# Designing a nanobody against a type 11 methyltransferase

The target is Methyltransferase type 11, from Bacteroidota: MKTVEIFKTDVRDEKNACKIIKFLLAKYNNVYKINFDLEDEDNILRVEANRTEIKIRDIIQTVVGLGYRCERIK

The starting nanobody, numbered sequentially like the target: QVQLQESGGGSVQAGGSLKLSCAASGRTYIIYEMGWFRQAPGQDREFVATIDYDGDTDYADSVKGRFTISRDNAKNTGYLQMNSLKPEDTAVYYCAAALGGRLRSGGAEDYWGQGTQVTVSS

Predicted structure:
């Protein structure tokens, strides 16, 4: 069963987005599909999982710890 | 909705070289990992090489030292330089892209090209 969580961020460029993707993939042992839509004015972070729980608070805390704003969008 | 177009395939003598290209278009997302896979007639598709956005690479043992994967992030284009080609390298070569994961993780939303034939004659 696929689940998806979407987050508003202030990540604005591909290099920083890539660093975040790489960090999150490594932290969660590559179990998530992670991408940014930087053309969206909310700089959307999208996290998708298949048969695995999305650790929403962990993801938010991680992105904030890297120096960015991050909040879940319902 | 990423569209991948391979080019550079063809026929070459054993010991020769070819360079494959894979141009990605239609995207609004980051292509985190690009890769090449190949399929010979009657065989399963096999891994050849991957490269992530930072340029970190991985290769199948059968091609190490002979093939080099690279990418140009500004052009969203991947390349596979194939040197010292052998008849067993004959296959259809497929470019693949994963937007936010690893290609070999089995994700259903990986994108694939149509394939380009590489033929190596002895």
């Amino acid at each position: 069963m696929k689940t998806v969580e979407i987050f508003k961020t202030d990540v604005r460029d591909e290099k920083n987005a890539c660093k975040i993707i790489k960090f999150l993939l490594a932290k969660y042992n590559n179990v998530y599909k992670i991408n940014f839509d930087l053309e969206d004015e909310d700089n959307i972070l999208r996290v998708e999982a298949n048969r695995t729980e999305i650790k929403i608070r962990d993801i938010i805390q991680t992105v904030v710890g890297l120096g960015y704003r991050c909040e879940r969008i319902k | 909705q990423v569209q991948l177009q391979e080019s550079g395939g063809g026929s070459v003598q054993a010991g020769g070289s070819l360079k494959l290209s894979c141009a990605a278009s239609g995207r609004t997302y980051i292509i985190y990992e690009m890769g090449w896979f190949r399929q010979a007639p009657g065989q399963d598709r096999e891994f050849v090489a991957t490269i992530d956005y930072d340029g970190d690479t991985d290769y199948a043992d059968s091609v190490k030292g002979r093939f080099t994967i690279s990418r140009d992030n500004a052009k969203n284009t991947g390349y596979l330089q194939m040197n010292s080609l052998k008849p067993e390298d004959t296959a259809v070569y497929y470019c693949a892209a994963a937007l936010g994961g690893r290609l070999r993780s089995g994700g259903a939303e990986d994108y694939w090209g149509q394939g380009t034939q590489v033929t190596v004659s002895s």

All structures and effects here are a model's predictions, plausible but never measured.

## Contacts from CDR1 and CDR3

Problem: After Y32K+L99P+G107S, is the binder predicted to bind more or less avidly? Its Tyr32 rests on target Ile21, Lys22 and Leu25, while Leu99 grazes Ile34 and Asn35, and Gly107 grazes Lys33.

Solution: Less avidly, the model predicts, and no reliable pose emerges, so the starting design stays. The new lysine may be repelled by target Lys22, or proline may distort CDR3.

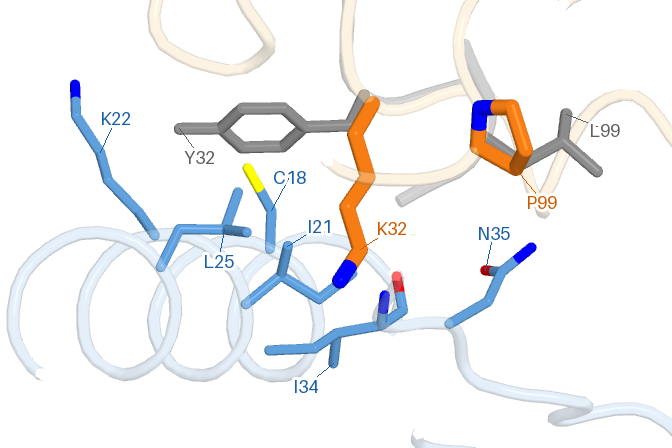
Y32K and L99P on the earlier pose, with old side chains gray, new ones orange and target residues, including Ile21, Lys22 and Asn35, blue. Dashes in these pictures mark polar contacts in a single prediction; the discussion ignores those that don't recur across predictions.

Problem: How does L99I alone affect recognition? Binder Leu99 only brushes target Ile34 and Asn35.

Solution: Predicted recognition improves, making this the incumbent. Ile99 merely grazes Asn35, and binder Asp110 loses its salt bridge to target Lys33, so the contacts don't explain the gain.

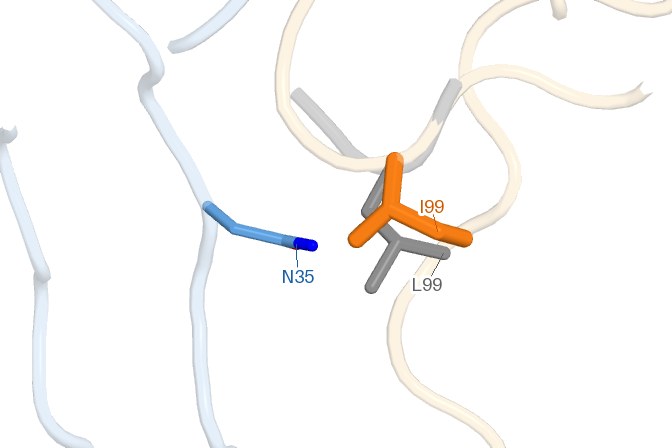
L99I beside target Asn35.

Problem: Is Y29F+Y32L predicted to bind more tightly than the incumbent? Binder Tyr29 lies against target Asn35 and Asp37, and Tyr32 against Ile21, Lys22 and Leu25.

Solution: Yes, predicted binding is tighter, and both edits stay. Phe29 covers target Asn35, Phe36 and Asp37, while Leu32 meets Lys22. Leucine may suit the greasy stem of that lysine, though neither edit is isolated.

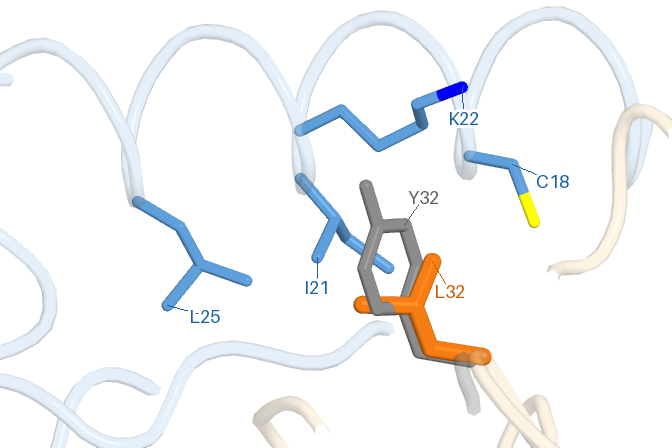
Y32L with target Ile21, Lys22 and Leu25.

Problem: Tell me whether T28Y+S105Q+E109D affects binding. Binder Thr28 skims target Asp37 and Glu39, Ser105 has no steady partner, and Glu109 grazes Lys33.

Solution: It seems to: predicted binding improves, and all three carry forward. Gln105 hydrogen-bonds to target Asn30, Asp109 forms a salt bridge with Lys33, and Tyr28 makes no lasting contact. The shorter acid may place its charge better.

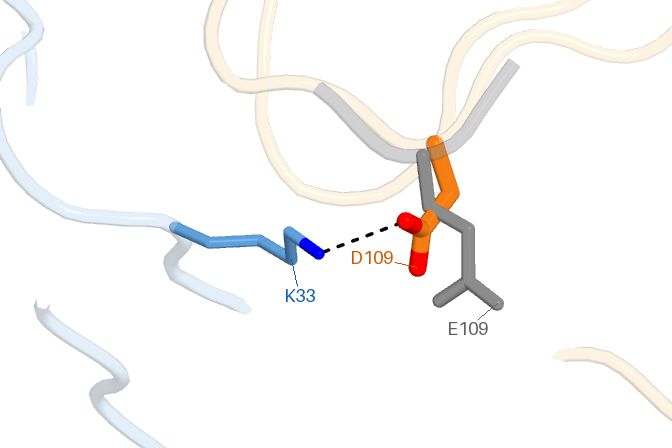
E109D beside target Lys33.

Problem: What's the likely effect of F29Y+Q105S? Binder Phe29 now rests on target Asn35, and Gln105 hydrogen-bonds to Asn30.

Solution: Likely no real change, so the incumbent stands. Tyr29 spreads across target Asn35, Phe36 and Asp37, while Ser105 lets go of Asn30. The effects may cancel, or both may be small.

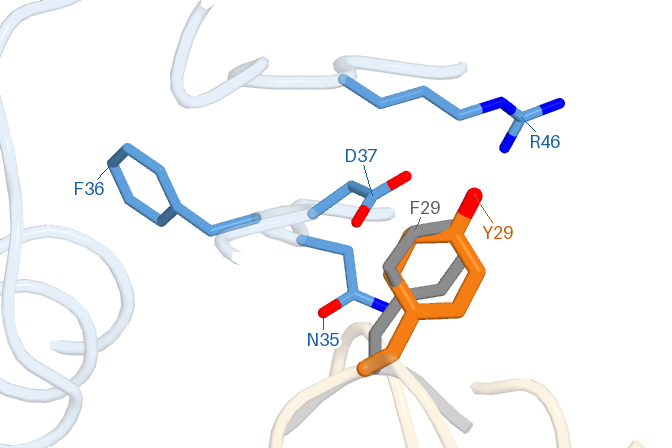
F29Y with target Asn35, Phe36 and Asp37.

## Around the target's lysines

Problem: I'm planning to introduce F29S+D52E+D54E. What happens to binding? Binder Phe29 touches target Asn35, and both aspartates form salt bridges with Lys22.

Solution: Predicted binding decreases, and the edits are dropped. Ser29 hydrogen-bonds to target Phe36's backbone, and both glutamates still reach Lys22, but binder Asp56 loses that lysine. Longer acids may crowd the cluster, or the missing ring may matter.

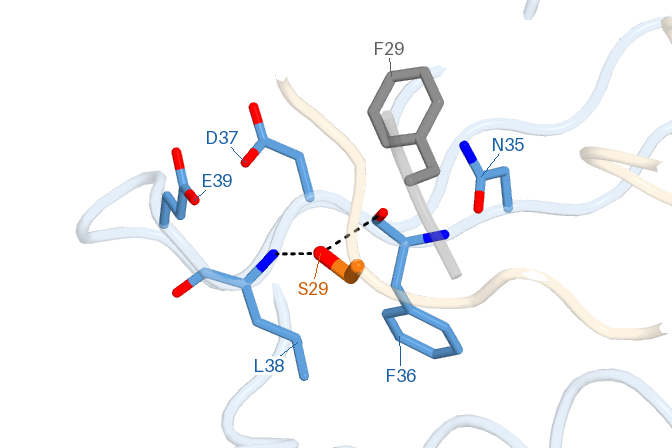
F29S beside target Asn35, Phe36 and Asp37.

Problem: After G100M+D109T, is predicted binding more or less avid? Binder Gly100 hydrogen-bonds backbone to backbone with target Ile34, and Asp109 pairs with Lys33.

Solution: Far less avid, the model predicts, so the incumbent stays. Met100 leans on target Lys33 and Ile34 without the backbone bond, Thr109 finds no partner, and binder Asp52 and Asp56 release Lys22. Added bulk and lost charge could both contribute.

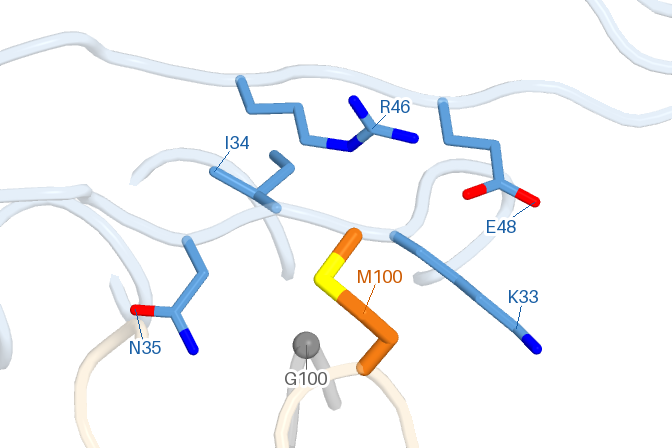
G100M with target Lys33, Ile34 and Asn35.

## The loops beside the target's strands

Problem: Could you help me understand how Y28T affects recognition? Binder Tyr28 has no consistent target contact.

Solution: Predicted recognition suffers, so tyrosine stays. Thr28 brushes target Phe36, Asp37 and Glu39. This lone reversal suggests that Tyr28 helps, though the contacts don't show why.

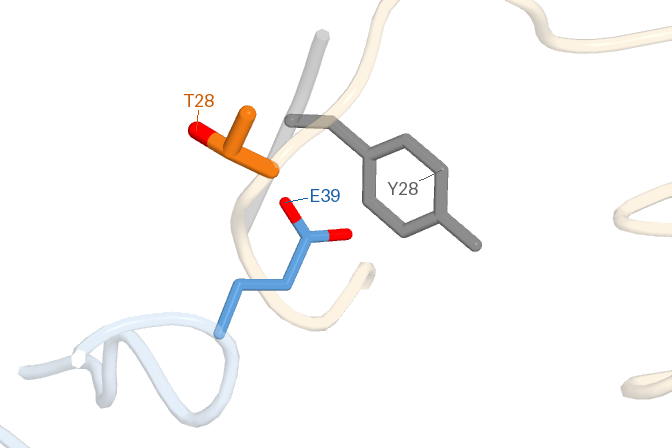
Y28T near target Glu39.

Problem: Is F29S+I30G+L32P predicted to bind more tightly than the incumbent? Binder Phe29 meets target Asn35, Ile30 touches Glu14 and hydrogen-bonds through its backbone to Asn35, and Leu32 sits on Ile21 and Lys22.

Solution: No; predicted binding is much weaker, with no dependable pose, and the design is discarded. Stripping CDR1's hydrophobic side chains probably costs both packing and loop shape.

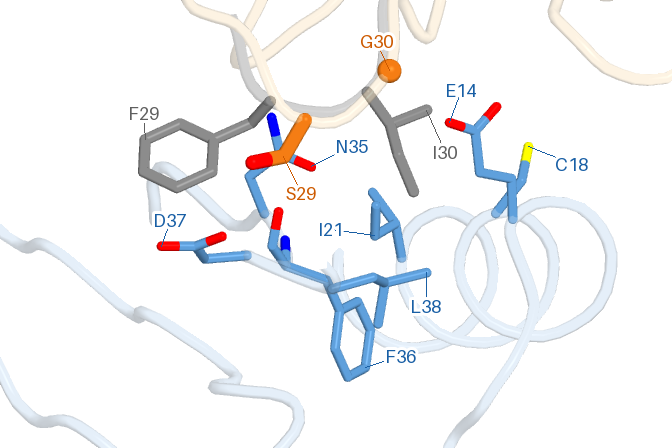
F29S and I30G on the earlier pose, near target Glu14, Asn35 and Phe36.

Problem: Tell me whether G101L+R102S affects binding. Binder Gly101 grazes target Leu25, and Arg102 sits near the like-charged Lys22.

Solution: It seems to: predicted binding weakens, and neither edit is kept. Leu101 skims target Asn30 and Ser102 touches nothing steadily. The charge clash goes, but so does Gly100's backbone bond to target Ile34, perhaps because leucine reshapes the loop.

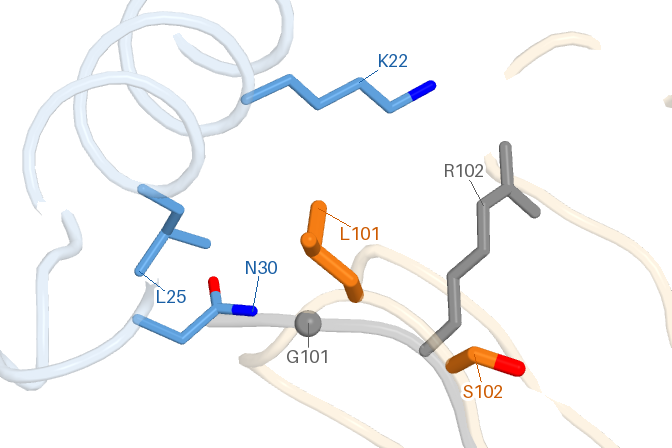
G101L and R102S, with the old binder laid onto the new pose, near target Lys22, Leu25 and Asn30.

Problem: What's the likely effect of F29Y+I99S? Binder Phe29 contacts target Asn35, while Ile99 brushes Lys33 and Asn35.

Solution: Likely a large gain, giving a new incumbent. Tyr29 spans target Asn35, Phe36 and Asp37, and Ser99 grazes Asn35. Binder Arg27 gains a salt bridge to target Glu14, Asp54 gains one to Lys19, and Tyr28 hydrogen-bonds to Asp37, although Ile30 and Gln105 lose hydrogen bonds. F29Y brought no gain alongside Q105S, so the smaller Ser99 may help the loops settle, but it is never tested alone.

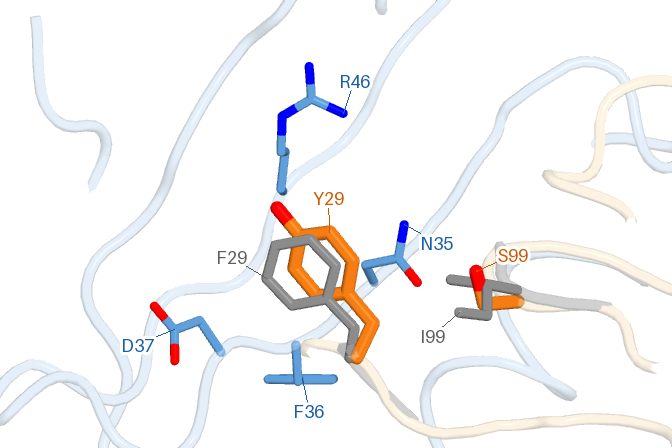
F29Y and I99S with target Asn35, Phe36 and Asp37.

## Charge and fit across the helix and strands

Problem: I'm planning Y29L+D54N+D109A. What happens to binding? Binder Tyr29 covers target Asn35, Phe36 and Asp37, Asp54 pairs with Lys19 and Lys22, and Asp109 with Lys33.

Solution: Predicted binding drops sharply, with no trustworthy pose, and the incumbent holds. Losing a ring and two lysine-facing charges probably removes too many anchors.

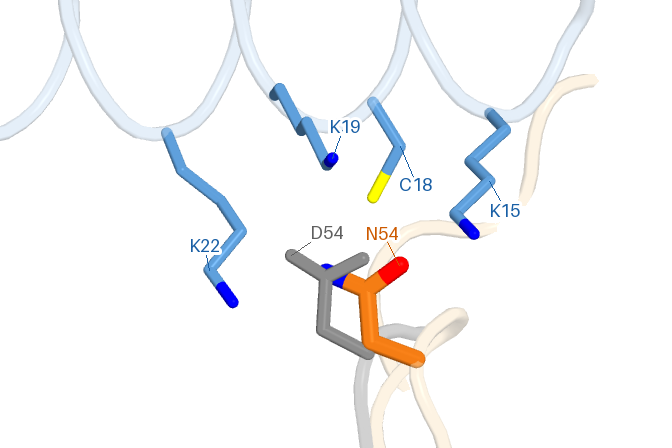
D54N near target Lys19 and Lys22.

Problem: After G100L, is predicted binding more or less avid? Binder Gly100's backbone hydrogen-bonds to target Ile34 and Asn35.

Solution: Far less avid, by prediction, so glycine stays. Leu100 presses on target Lys33 and loses both bonds, while binder Tyr28 leaves Asp37. As with methionine, a bulky side chain probably keeps this stretch of backbone from pairing with the strand.

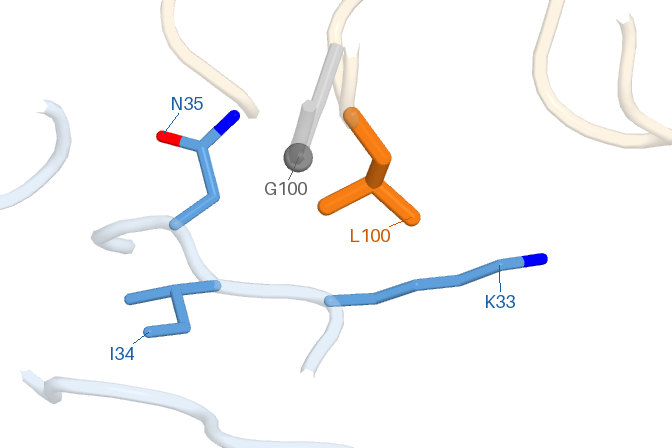
G100L with target Lys33, Ile34 and Asn35.

Problem: How does I30F+D52Y+G107D affect recognition? Binder Ile30 touches target Glu14, Asp52 pairs with Lys22, and Gly107 grazes Lys33.

Solution: Predicted recognition suffers badly, and the edits are dropped. Phe30 contacts target Glu14, Ala17, Cys18 and Ile21 and bonds to Phe36's backbone, while Asp107 pairs with Lys33. But Tyr52 meets Lys22 without a salt bridge, and binder Arg27 and Tyr28 lose target Glu14 and Asp37. The new contacts may displace more valuable ones.

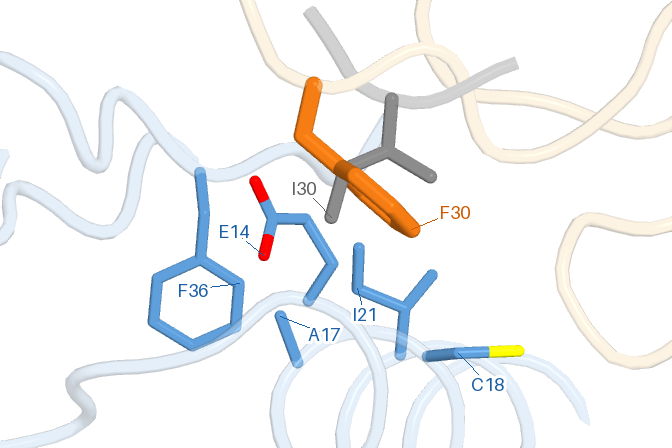
I30F with target Glu14, Ala17, Cys18, Ile21 and Phe36.

Problem: Is Y28L+L32G+G107R predicted to bind more tightly than the incumbent? Binder Tyr28 hydrogen-bonds to target Asp37, Leu32 rests on Ile21 and Lys22, and Gly107 skims Lys33.

Solution: No; predicted binding is far weaker, and the incumbent remains. Leu28 touches target Asp37 without the hydrogen bond, while Gly32 and Arg107 make no steady contact. Glycine probably leaves the helix's greasy patch uncovered, and Lys33 may repel arginine.

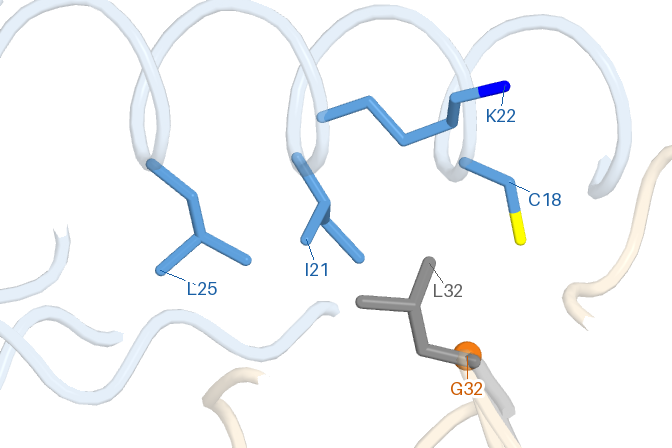
L32G beside target Ile21, Lys22 and Leu25.

Problem: Tell me whether Y29N+G101Y+D109R affects binding. Binder Tyr29 spans target Asn35, Phe36 and Asp37, Gly101 brushes Leu25, and Asp109 pairs with Lys33.

Solution: It seems to: predicted binding weakens greatly, no convincing pose appears, and the design is set aside. The lost ring, a crowded CDR3 and a positive charge facing target Lys33 could each contribute.

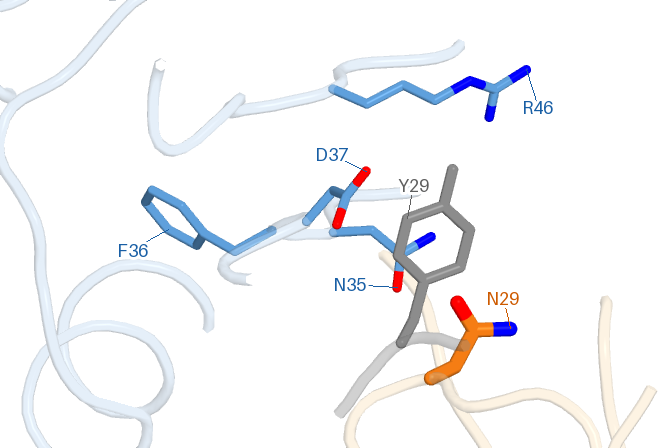
Y29N on the earlier pose, near target Asn35, Phe36 and Asp37.

## What this target wants

The best design carries T28Y+Y32L+L99S+S105Q+E109D and is predicted to bind far better than the start: QVQLQESGGGSVQAGGSLKLSCAASGRYYIILEMGWFRQAPGQDREFVATIDYDGDTDYADSVKGRFTISRDNAKNTGYLQMNSLKPEDTAVYYCAAASGGRLRQGGADDYWGQGTQVTVSS

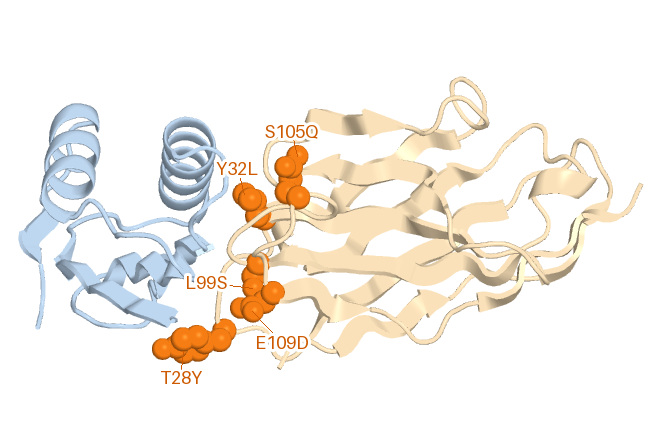
The final complex, with the target pale blue, the binder pale orange and side chains that differ from the start as orange spheres.

The predictions favor acids facing the target's lysines: binder Asp52, Asp54 and Asp56 around Lys22, with Asp54 also reaching Lys19, and Asp109 at Lys33. Along the target's strand, they favor an aromatic ring at binder position 29, tyrosine at 28 beside Asp37, and glycine at 100 for backbone pairing with Ile34 and Asn35.

On the helix, the best design sets Leu32 against target Ile21 and Lys22, and Arg27, Ile30 and Tyr53 against Glu14. In CDR3, it has a small serine at 99 and Gln105 against target Asn30.

The predictions argue most clearly against bulk at binder position 100. Combined edits also argue, less directly, against bulk at 101, stripping CDR1's large side chains, and removing or reversing the lysine-facing charges.